Biochemist: What are the two sequences?

Structural biologist: The target is a conserved domain protein from Clostridium, possibly just one domain of it: MPNKKIKEEIAMSKRELLKLFQVSQEVGLPLSTIQKHVREGKLKAKKNGREYLVTRIDLNSYLGIESNEDALKKDLEIANLKNKVKTYEYQLKNIKNMINNLDNIIEM

The starting binder is a nanobody, numbered sequentially along its chain rather than by an antibody scheme: EVQLVESGGGLVQAGGSLRLFCAASGFTVSNYNMAWLRQAPGKRREWVALIFKDGSTDYADSVKDRFTISRDNAKNTVSLQMNSLKPEDTAIYFCARYLPYGGQLWGQGTQVTVSS

Co-folded model of the target and the binder:
Amino acid sequence: MPNKKIKEEIAMSKRELLKLFQVSQEVGLPLSTIQKHVREGKLKAKKNGREYLVTRIDLNSYLGIESNEDALKKDLEIANLKNKVKTYEYQLKNIKNMINNLDNIIEM
Amino acid sequence: EVQLVESGGGLVQAGGSLRLFCAASGFTVSNYNMAWLRQAPGKRREWVALIFKDGSTDYADSVKDRFTISRDNAKNTVSLQMNSLKPEDTAIYFCARYLPYGGQLWGQGTQVTVSS
Repeated sequence: MPNKKIKEEIAMSKRELLKLFQVSQEVGLPLSTIQKHVREGKLKAKKNGREYLVTRIDLNSYLGIESNEDALKKDLEIANLKNKVKTYEYQLKNIKNMINNLDNIIEM
Repeated sequence: EVQLVESGGGLVQAGGSLRLFCAASGFTVSNYNMAWLRQAPGKRREWVALIFKDGSTDYADSVKDRFTISRDNAKNTVSLQMNSLKPEDTAIYFCARYLPYGGQLWGQGTQVTVSS
């Protein structure tokens, strides 16, 4: 298990500023593609000496993610849970109908 | 519910063409950057193509000029036209939307098999 200090370093890295290599690893795109998208203006980055740095806000914009990501995650979880409840209710109704059909057959 | 469903996969001879479709529900595809990924047997999942919200596109070097990603906003779908297929293109193809912190939402995938 990763220790608390390592988890805090990872979380802090993801919350503040990212190097282009870190962006590449997080989003699963080649570094050369990330560099291309910086040159094209698709990914906003600020030059700091010899390297580019990307804020979390600009990375989210690049990915097309809503600015209120916690609310979006909660909305998605709520929608998924509601759909699961509807599915279980439908399955239960089908089971009840099957039991009723079996009762009819036996009484025939 | 937020869902992605890929379709259009199948068996095709090398040099042939195939069109994959991705149906999205629970969100509007034009509000997000959308991608196609693929995973060949025994290999890691790799990025194939990306379409930005503004409609611009980019491709992995291995598929550039052979594959075209597009979007149909009226049908809420993303498509991947695959031409000049090679056996190396054999993989399960996934449609994806990015989530925060390296997350991705994708469907069950659709199998593409290219015979020599």

Biochemist: Where does it sit?

Structural biologist: On a largely helical surface. The binder's CDR2 faces target K36, H37 and K42, while CDR1 and CDR3 lie around the target's V27 and its stretch from Y62 to I65. All structures and outcomes here are computed predictions, not measurements.

Biochemist: Take N to L at position 33, in CDR1. Does it gain or lose affinity?

Structural biologist: It is predicted to gain a great deal, and becomes the running best. Binder N33 hydrogen-bonds to the backbone of target Y62 and rests against L63. Leucine packs against both, and its backbone hydrogen-bonds to that of L63. This greasy patch probably suits a hydrocarbon better than an amide, though the pose also shifts and binder D54 loses its salt bridge to target K42.

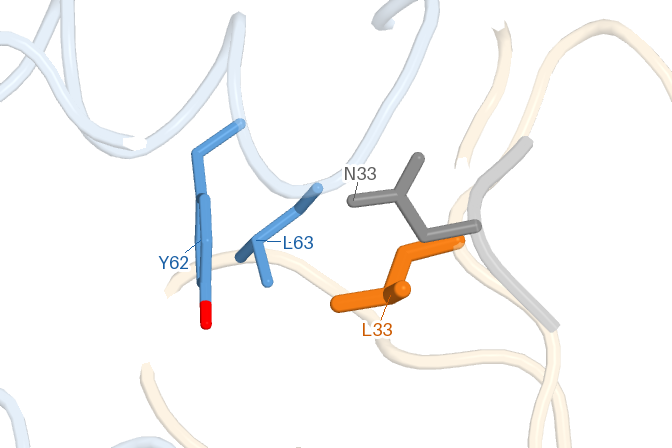
N to L at position 33 beside target Y62 and L63, with the old binder overlaid on the new pose, the old side chain gray, the new one orange and target residues blue. Throughout, dashed lines are the polar contacts of just the one model drawn; the description keeps to bonds found in a majority of the models.

Biochemist: Are F to D at position 52 and D to Q at 58 in CDR2, with Y to W at 101 and Q to Y at 104 in CDR3, an upgrade?

Structural biologist: No, a large predicted downgrade, with no reliable binding mode. Binder F52 normally lies against target H37, K42 and Y62, and binder D58 pairs with K36 and H37. Losing either could hurt, but this round cannot separate the substitutions.

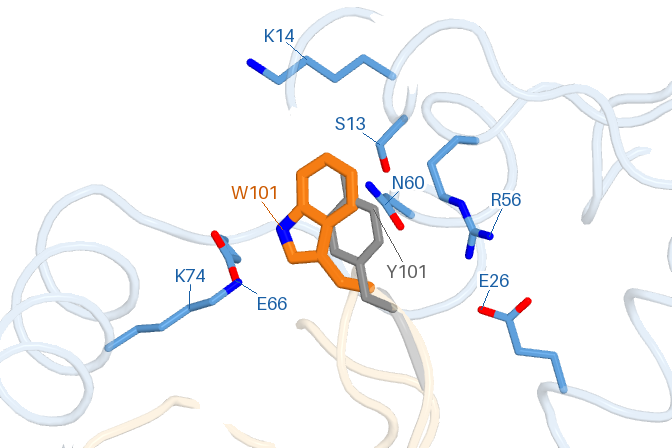
Y to W at position 101, with target residues including S13 and R56.

Biochemist: Would N to Q at position 31 in CDR1, S to T at 56 in CDR2, and Y to R at 98 and L to Y at 105 in CDR3 bind weaker or stronger?

Structural biologist: Weaker, the prediction says. Binder Q31 remains peripheral, while T56, R98 and Y105 hydrogen-bond to target K42, the V27 backbone and D75, respectively. Packing on target V27 and A79 disappears, so the polar gains may not repay the nonpolar losses.

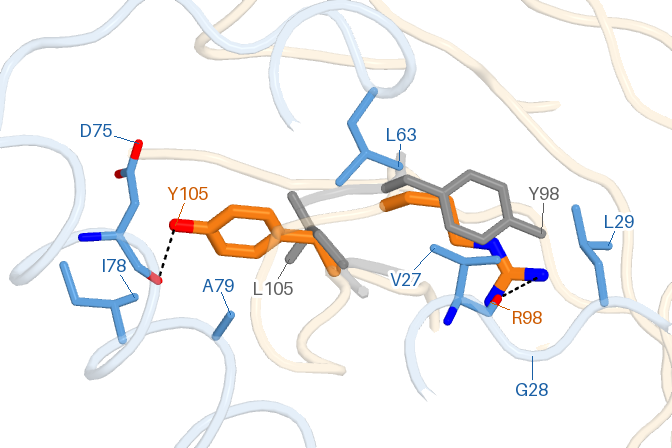
Y to R at position 98 and L to Y at 105, near target V27, L63, D75 and A79.

Biochemist: Where does D to N at position 58 alone stand against the running best?

Structural biologist: Far behind in predicted binding, with no dependable pose. Aspartate forms a salt bridge with target K36 and a hydrogen bond with H37. Asparagine is nearly the same shape but neutral, so the negative charge appears essential.

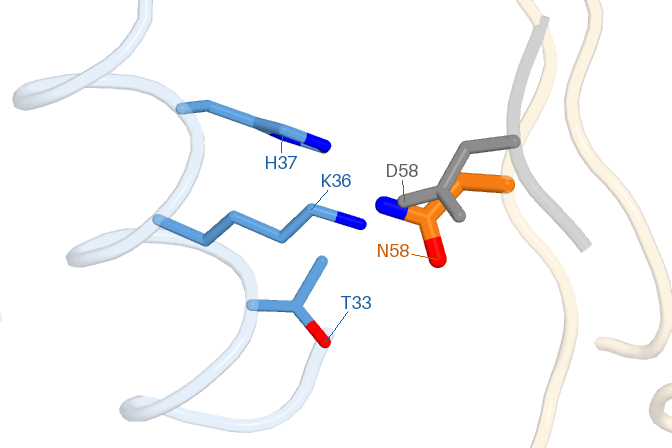
D to N at position 58, with target T33, K36 and H37.

Biochemist: Evaluate L to N at position 33, K to R at 53 in CDR2, Y to F at 98 and Y to G at 101.

Structural biologist: The variant is expected to underperform badly, and cannot be placed with confidence. It undoes the helpful leucine and removes the binder's Y101 side chain from target S13 and R56. Both are plausible causes, but neither is isolated here.

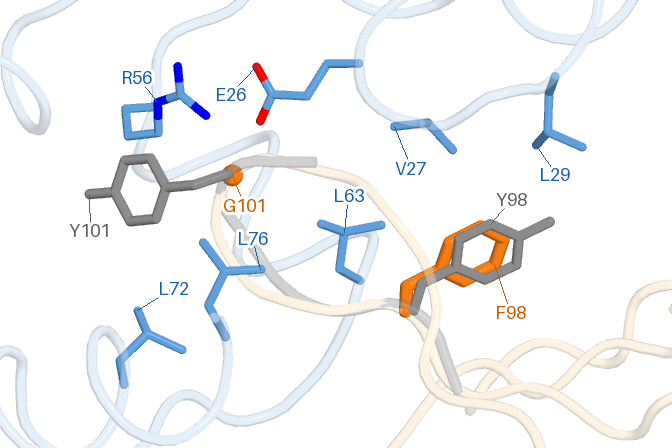
Y to G at position 101 and Y to F at 98, overlaid on the earlier design's pose near target V27, R56 and L63.

Biochemist: Does L to A at position 33 gain or lose affinity?

Structural biologist: It loses predicted affinity. Alanine keeps the backbone hydrogen bond and packing with target L63, but no longer reaches Y62. Being nonpolar seems insufficient without leucine's bulk.

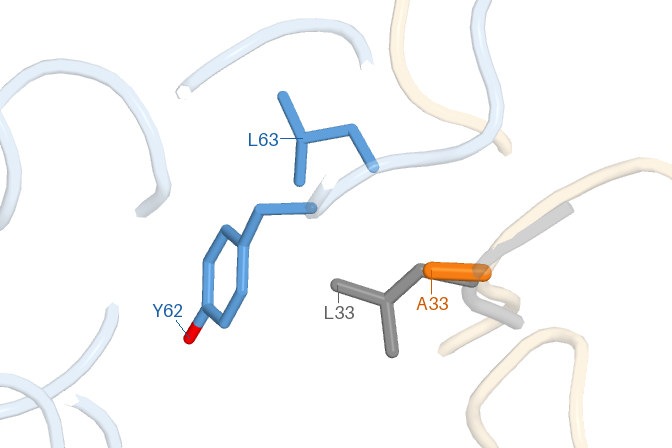
L to A at position 33, beside target Y62 and L63.

Biochemist: Is S to W at position 56 an upgrade?

Structural biologist: Yes, a predicted upgrade, and it is carried forward. Serine only grazes target K42, whereas tryptophan lies against H37, E40 and K42, and binder D54 regains its salt bridge to K42. The broad ring probably helps by covering the histidine and the hydrocarbon stems of the charged side chains, despite lost hydrogen bonds to target N83 and K86.

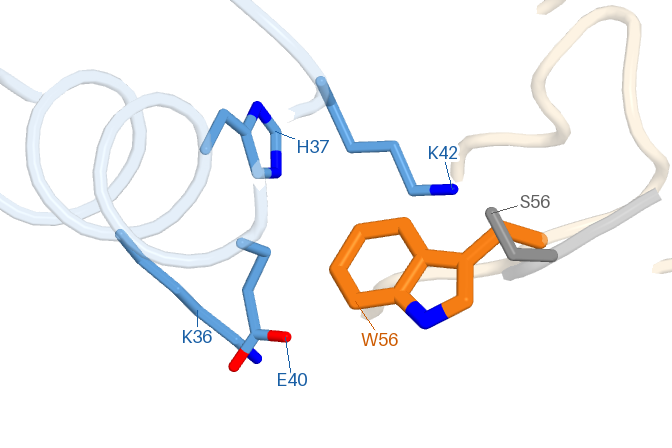
S to W at position 56, among target K36, H37, E40 and K42.

Biochemist: Would Y to P at position 32 in CDR1, with L to Y at 99, P to N at 100 and Q to P at 104 in CDR3, bind weaker or stronger?

Structural biologist: Stronger, as modelled, and all four join the running best. In a shifted pose, binder Y99 keeps the packing on target L76, and N100 stays against I65 while adding a hydrogen bond to N60. Binder P104 makes a backbone hydrogen bond with target N83, where glutamine reached the V27 backbone. Binder P32 makes little contact. The prolines may stiffen their loops, but the credit belongs to the set.

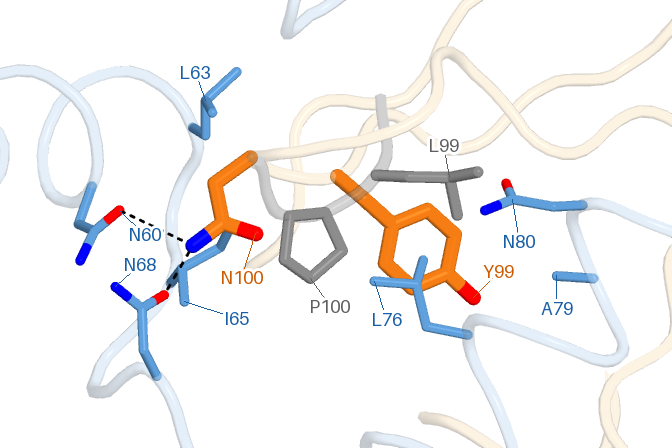
P to N at position 100 and L to Y at 99, near target N60, I65 and L76.

Biochemist: Where does P to Y at position 104 stand?

Structural biologist: Behind the running best, by prediction. Tyrosine gives up the backbone hydrogen bond to target N83 and merely brushes N80. Binder W47 and N100 also lose hydrogen bonds to target T33 and N60, suggesting that proline helps seat the wider interface.

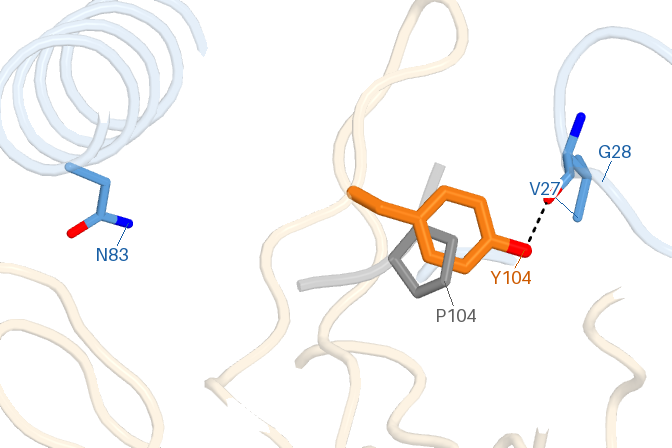
P to Y at position 104, with target V27, G28 and N83.

Biochemist: Evaluate P to Y at position 32, restoring the original residue.

Structural biologist: It is predicted to underperform. Proline hardly touches target L63 and G64, while tyrosine gains a hydrogen bond to D75 in a shifted pose. The contacts don't explain the loss; proline may contribute through loop shape.

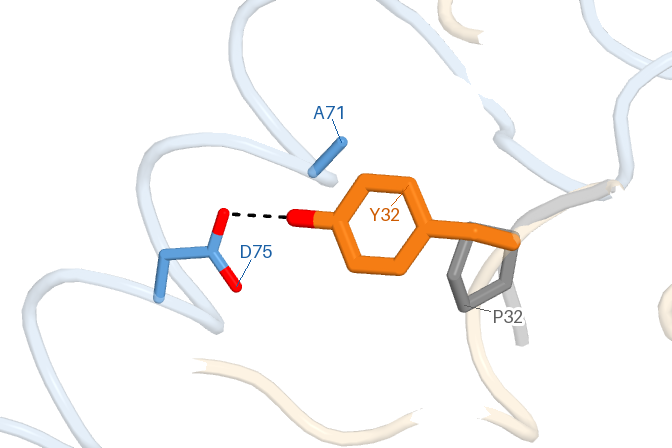
P to Y at position 32 near target A71 and D75, with the old binder overlaid on the new pose.

Biochemist: Do P to L at position 32, Y to F at 99, Y to L at 101 and L to R at 105 gain or lose affinity?

Structural biologist: They lose it, in the prediction. As the pose moves, binder L32 meets target I65 and L101 meets D75, but F99 leaves L76 and R105 finds no stable partner. Binder G102 also loses its backbone hydrogen bond to target E26. No single substitution can be blamed.

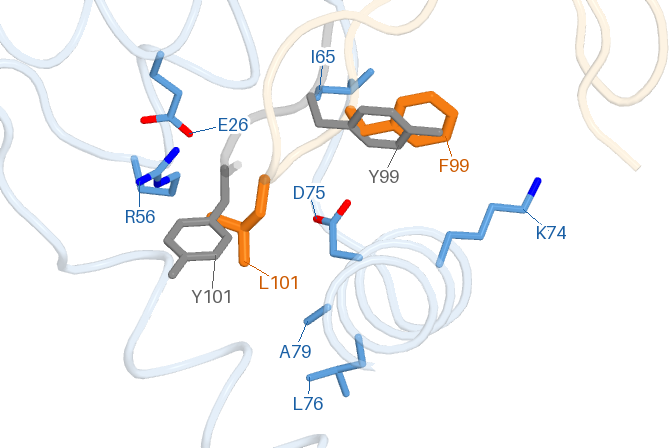
Y to F at position 99 and Y to L at 101, near target I65, D75 and L76.

Biochemist: Is P to N at position 104 an upgrade?

Structural biologist: No, a predicted downgrade. Asparagine hydrogen-bonds to the backbone of target V27 in place of the link to N83, the pose shifts, and binder G102 and G103 lose their backbone bonds to target E26. With tyrosine also falling short, proline's constrained backbone looks like the useful feature.

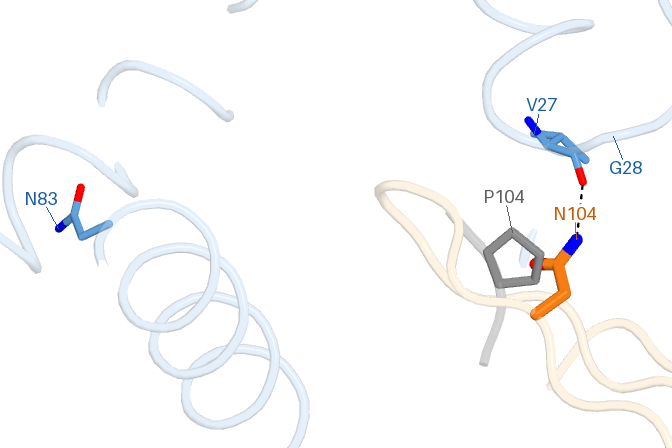
P to N at position 104, with target V27, G28 and N83.

Biochemist: Would L to K at position 105 bind weaker or stronger?

Structural biologist: Probably neither; predicted binding is roughly equal, and leucine stays. Leucine packs against target A79, while lysine just skims K74 in a shifted pose. The A79 contact therefore seems dispensable.

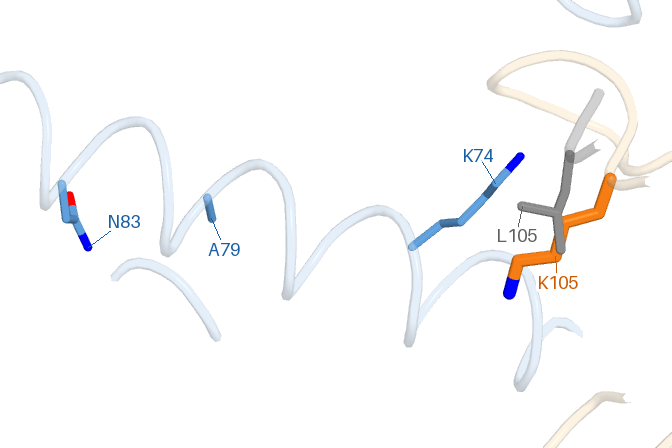
L to K at position 105, with target K74, A79 and N83.

Biochemist: Where do N to L at position 31, F to W at 52, D to G at 58 and G to T at 103 in CDR3 leave the binder?

Structural biologist: Far behind, with no credible pose predicted. Glycine removes the charge facing target K36, a loss that appeared sufficient by itself with asparagine. That prevents any verdict on the other substitutions.

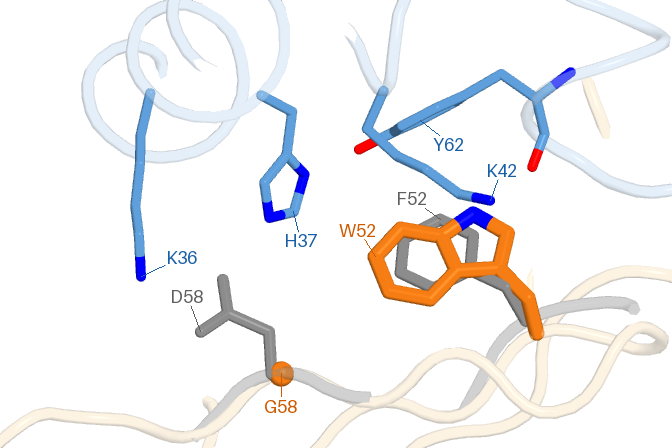
F to W at position 52 and D to G at 58, overlaid on the earlier design's pose beside target K36, H37, K42 and Y62.

Biochemist: Evaluate N to D at position 31, D to Y at 58, Y to V at 59 in CDR2 and G to F at 102 in CDR3.

Structural biologist: It is expected to underperform severely, again without a trustworthy pose. Tyrosine cannot replace the salt bridge to target K36. Phenylalanine might also disturb the binder's backbone contact with target E26, though that is not tested separately.

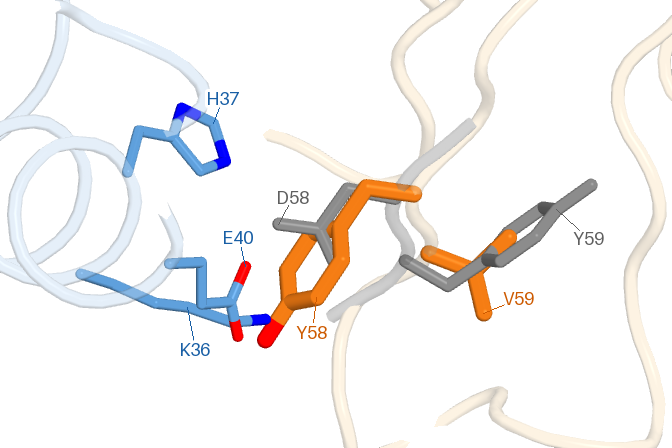
D to Y at position 58 and Y to V at 59, overlaid on the earlier design's pose near target K36, H37 and E40.

Biochemist: Does Y to E at position 99 gain or lose affinity?

Structural biologist: The prediction is a loss. Tyrosine packs against target L76; glutamate only brushes I65, and binder N100 loses its hydrogen bond to target N60 as the pose shifts. A carboxylate is probably a poor partner for these hydrophobic residues.

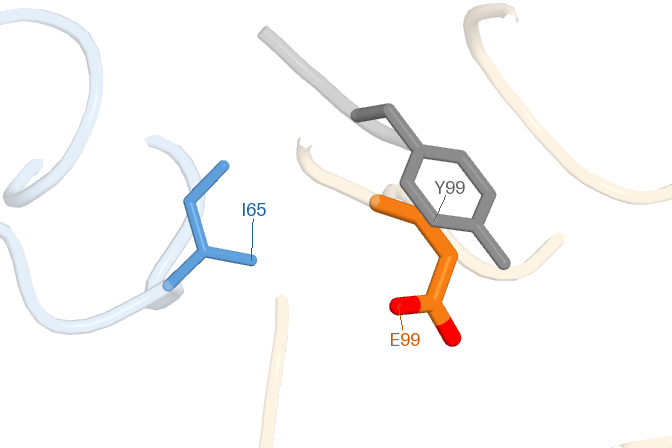
Y to E at position 99 near target I65, with the old binder overlaid on the new pose.

Biochemist: Are L to I at position 33, Y to L at 59, G to N at 103 and L to I at 105 an upgrade?

Structural biologist: No, a computed downgrade. The pose shifts, and binder I33 still packs on target L63 but lacks the backbone hydrogen bond. Binder N103 and I105 lose hold of target E26 and A79, while position 59 stays marginal. The lost backbone bonds may matter, but the substitutions are confounded.

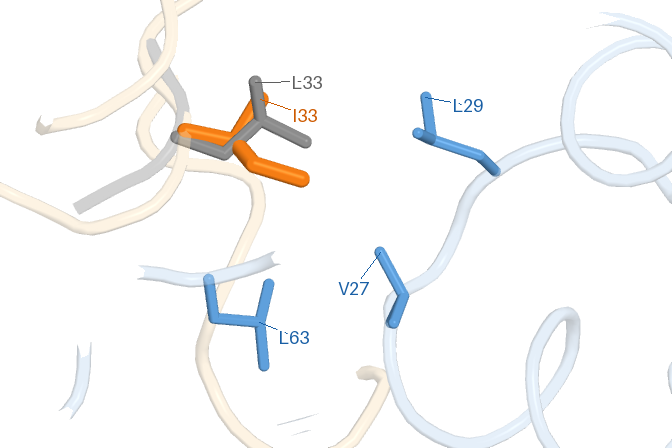
L to I at position 33 near target V27, L29 and L63, with the old binder overlaid on the new pose.

Biochemist: Which design is best overall?

Structural biologist: The one carrying P32, L33, W56, Y99, N100 and P104, with a confidently modelled interface and far better predicted binding than the start: EVQLVESGGGLVQAGGSLRLFCAASGFTVSNPLMAWLRQAPGKRREWVALIFKDGWTDYADSVKDRFTISRDNAKNTVSLQMNSLKPEDTAIYFCARYYNYGGPLWGQGTQVTVSS

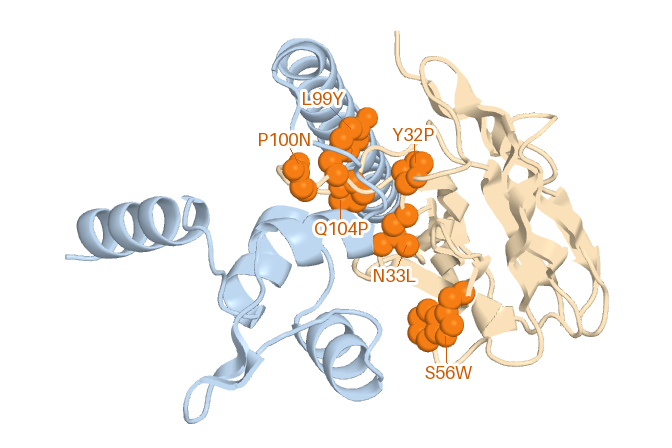
The final complex, with the target pale blue, the binder pale orange and side chains that differ from the start as orange spheres.

Biochemist: So what does this target want from a binder?

Structural biologist: The predictions favor aspartate at binder position 58, facing target K36 and H37, leucine at 33 against target L63, and tryptophan at 56 over target H37 and K42. They prefer tyrosine to glutamate at 99, beside target L76, and favor proline at 32 and 104, probably for loop shape.

Other contacts are present but not tested singly: binder F52 on target H37, K42 and Y62, binder D54 pairing with K42, W47 on P30 and T33, Y98 on V27 and L29, N100 reaching N60, and the glycines at 102 and 103 bonding to the E26 backbone. Position 105 tolerates lysine.

Above all, the predictions argue against removing the charge at 58. They also discourage a small or polar residue at 33, and giving up either proline for the sake of a new hydrogen bond.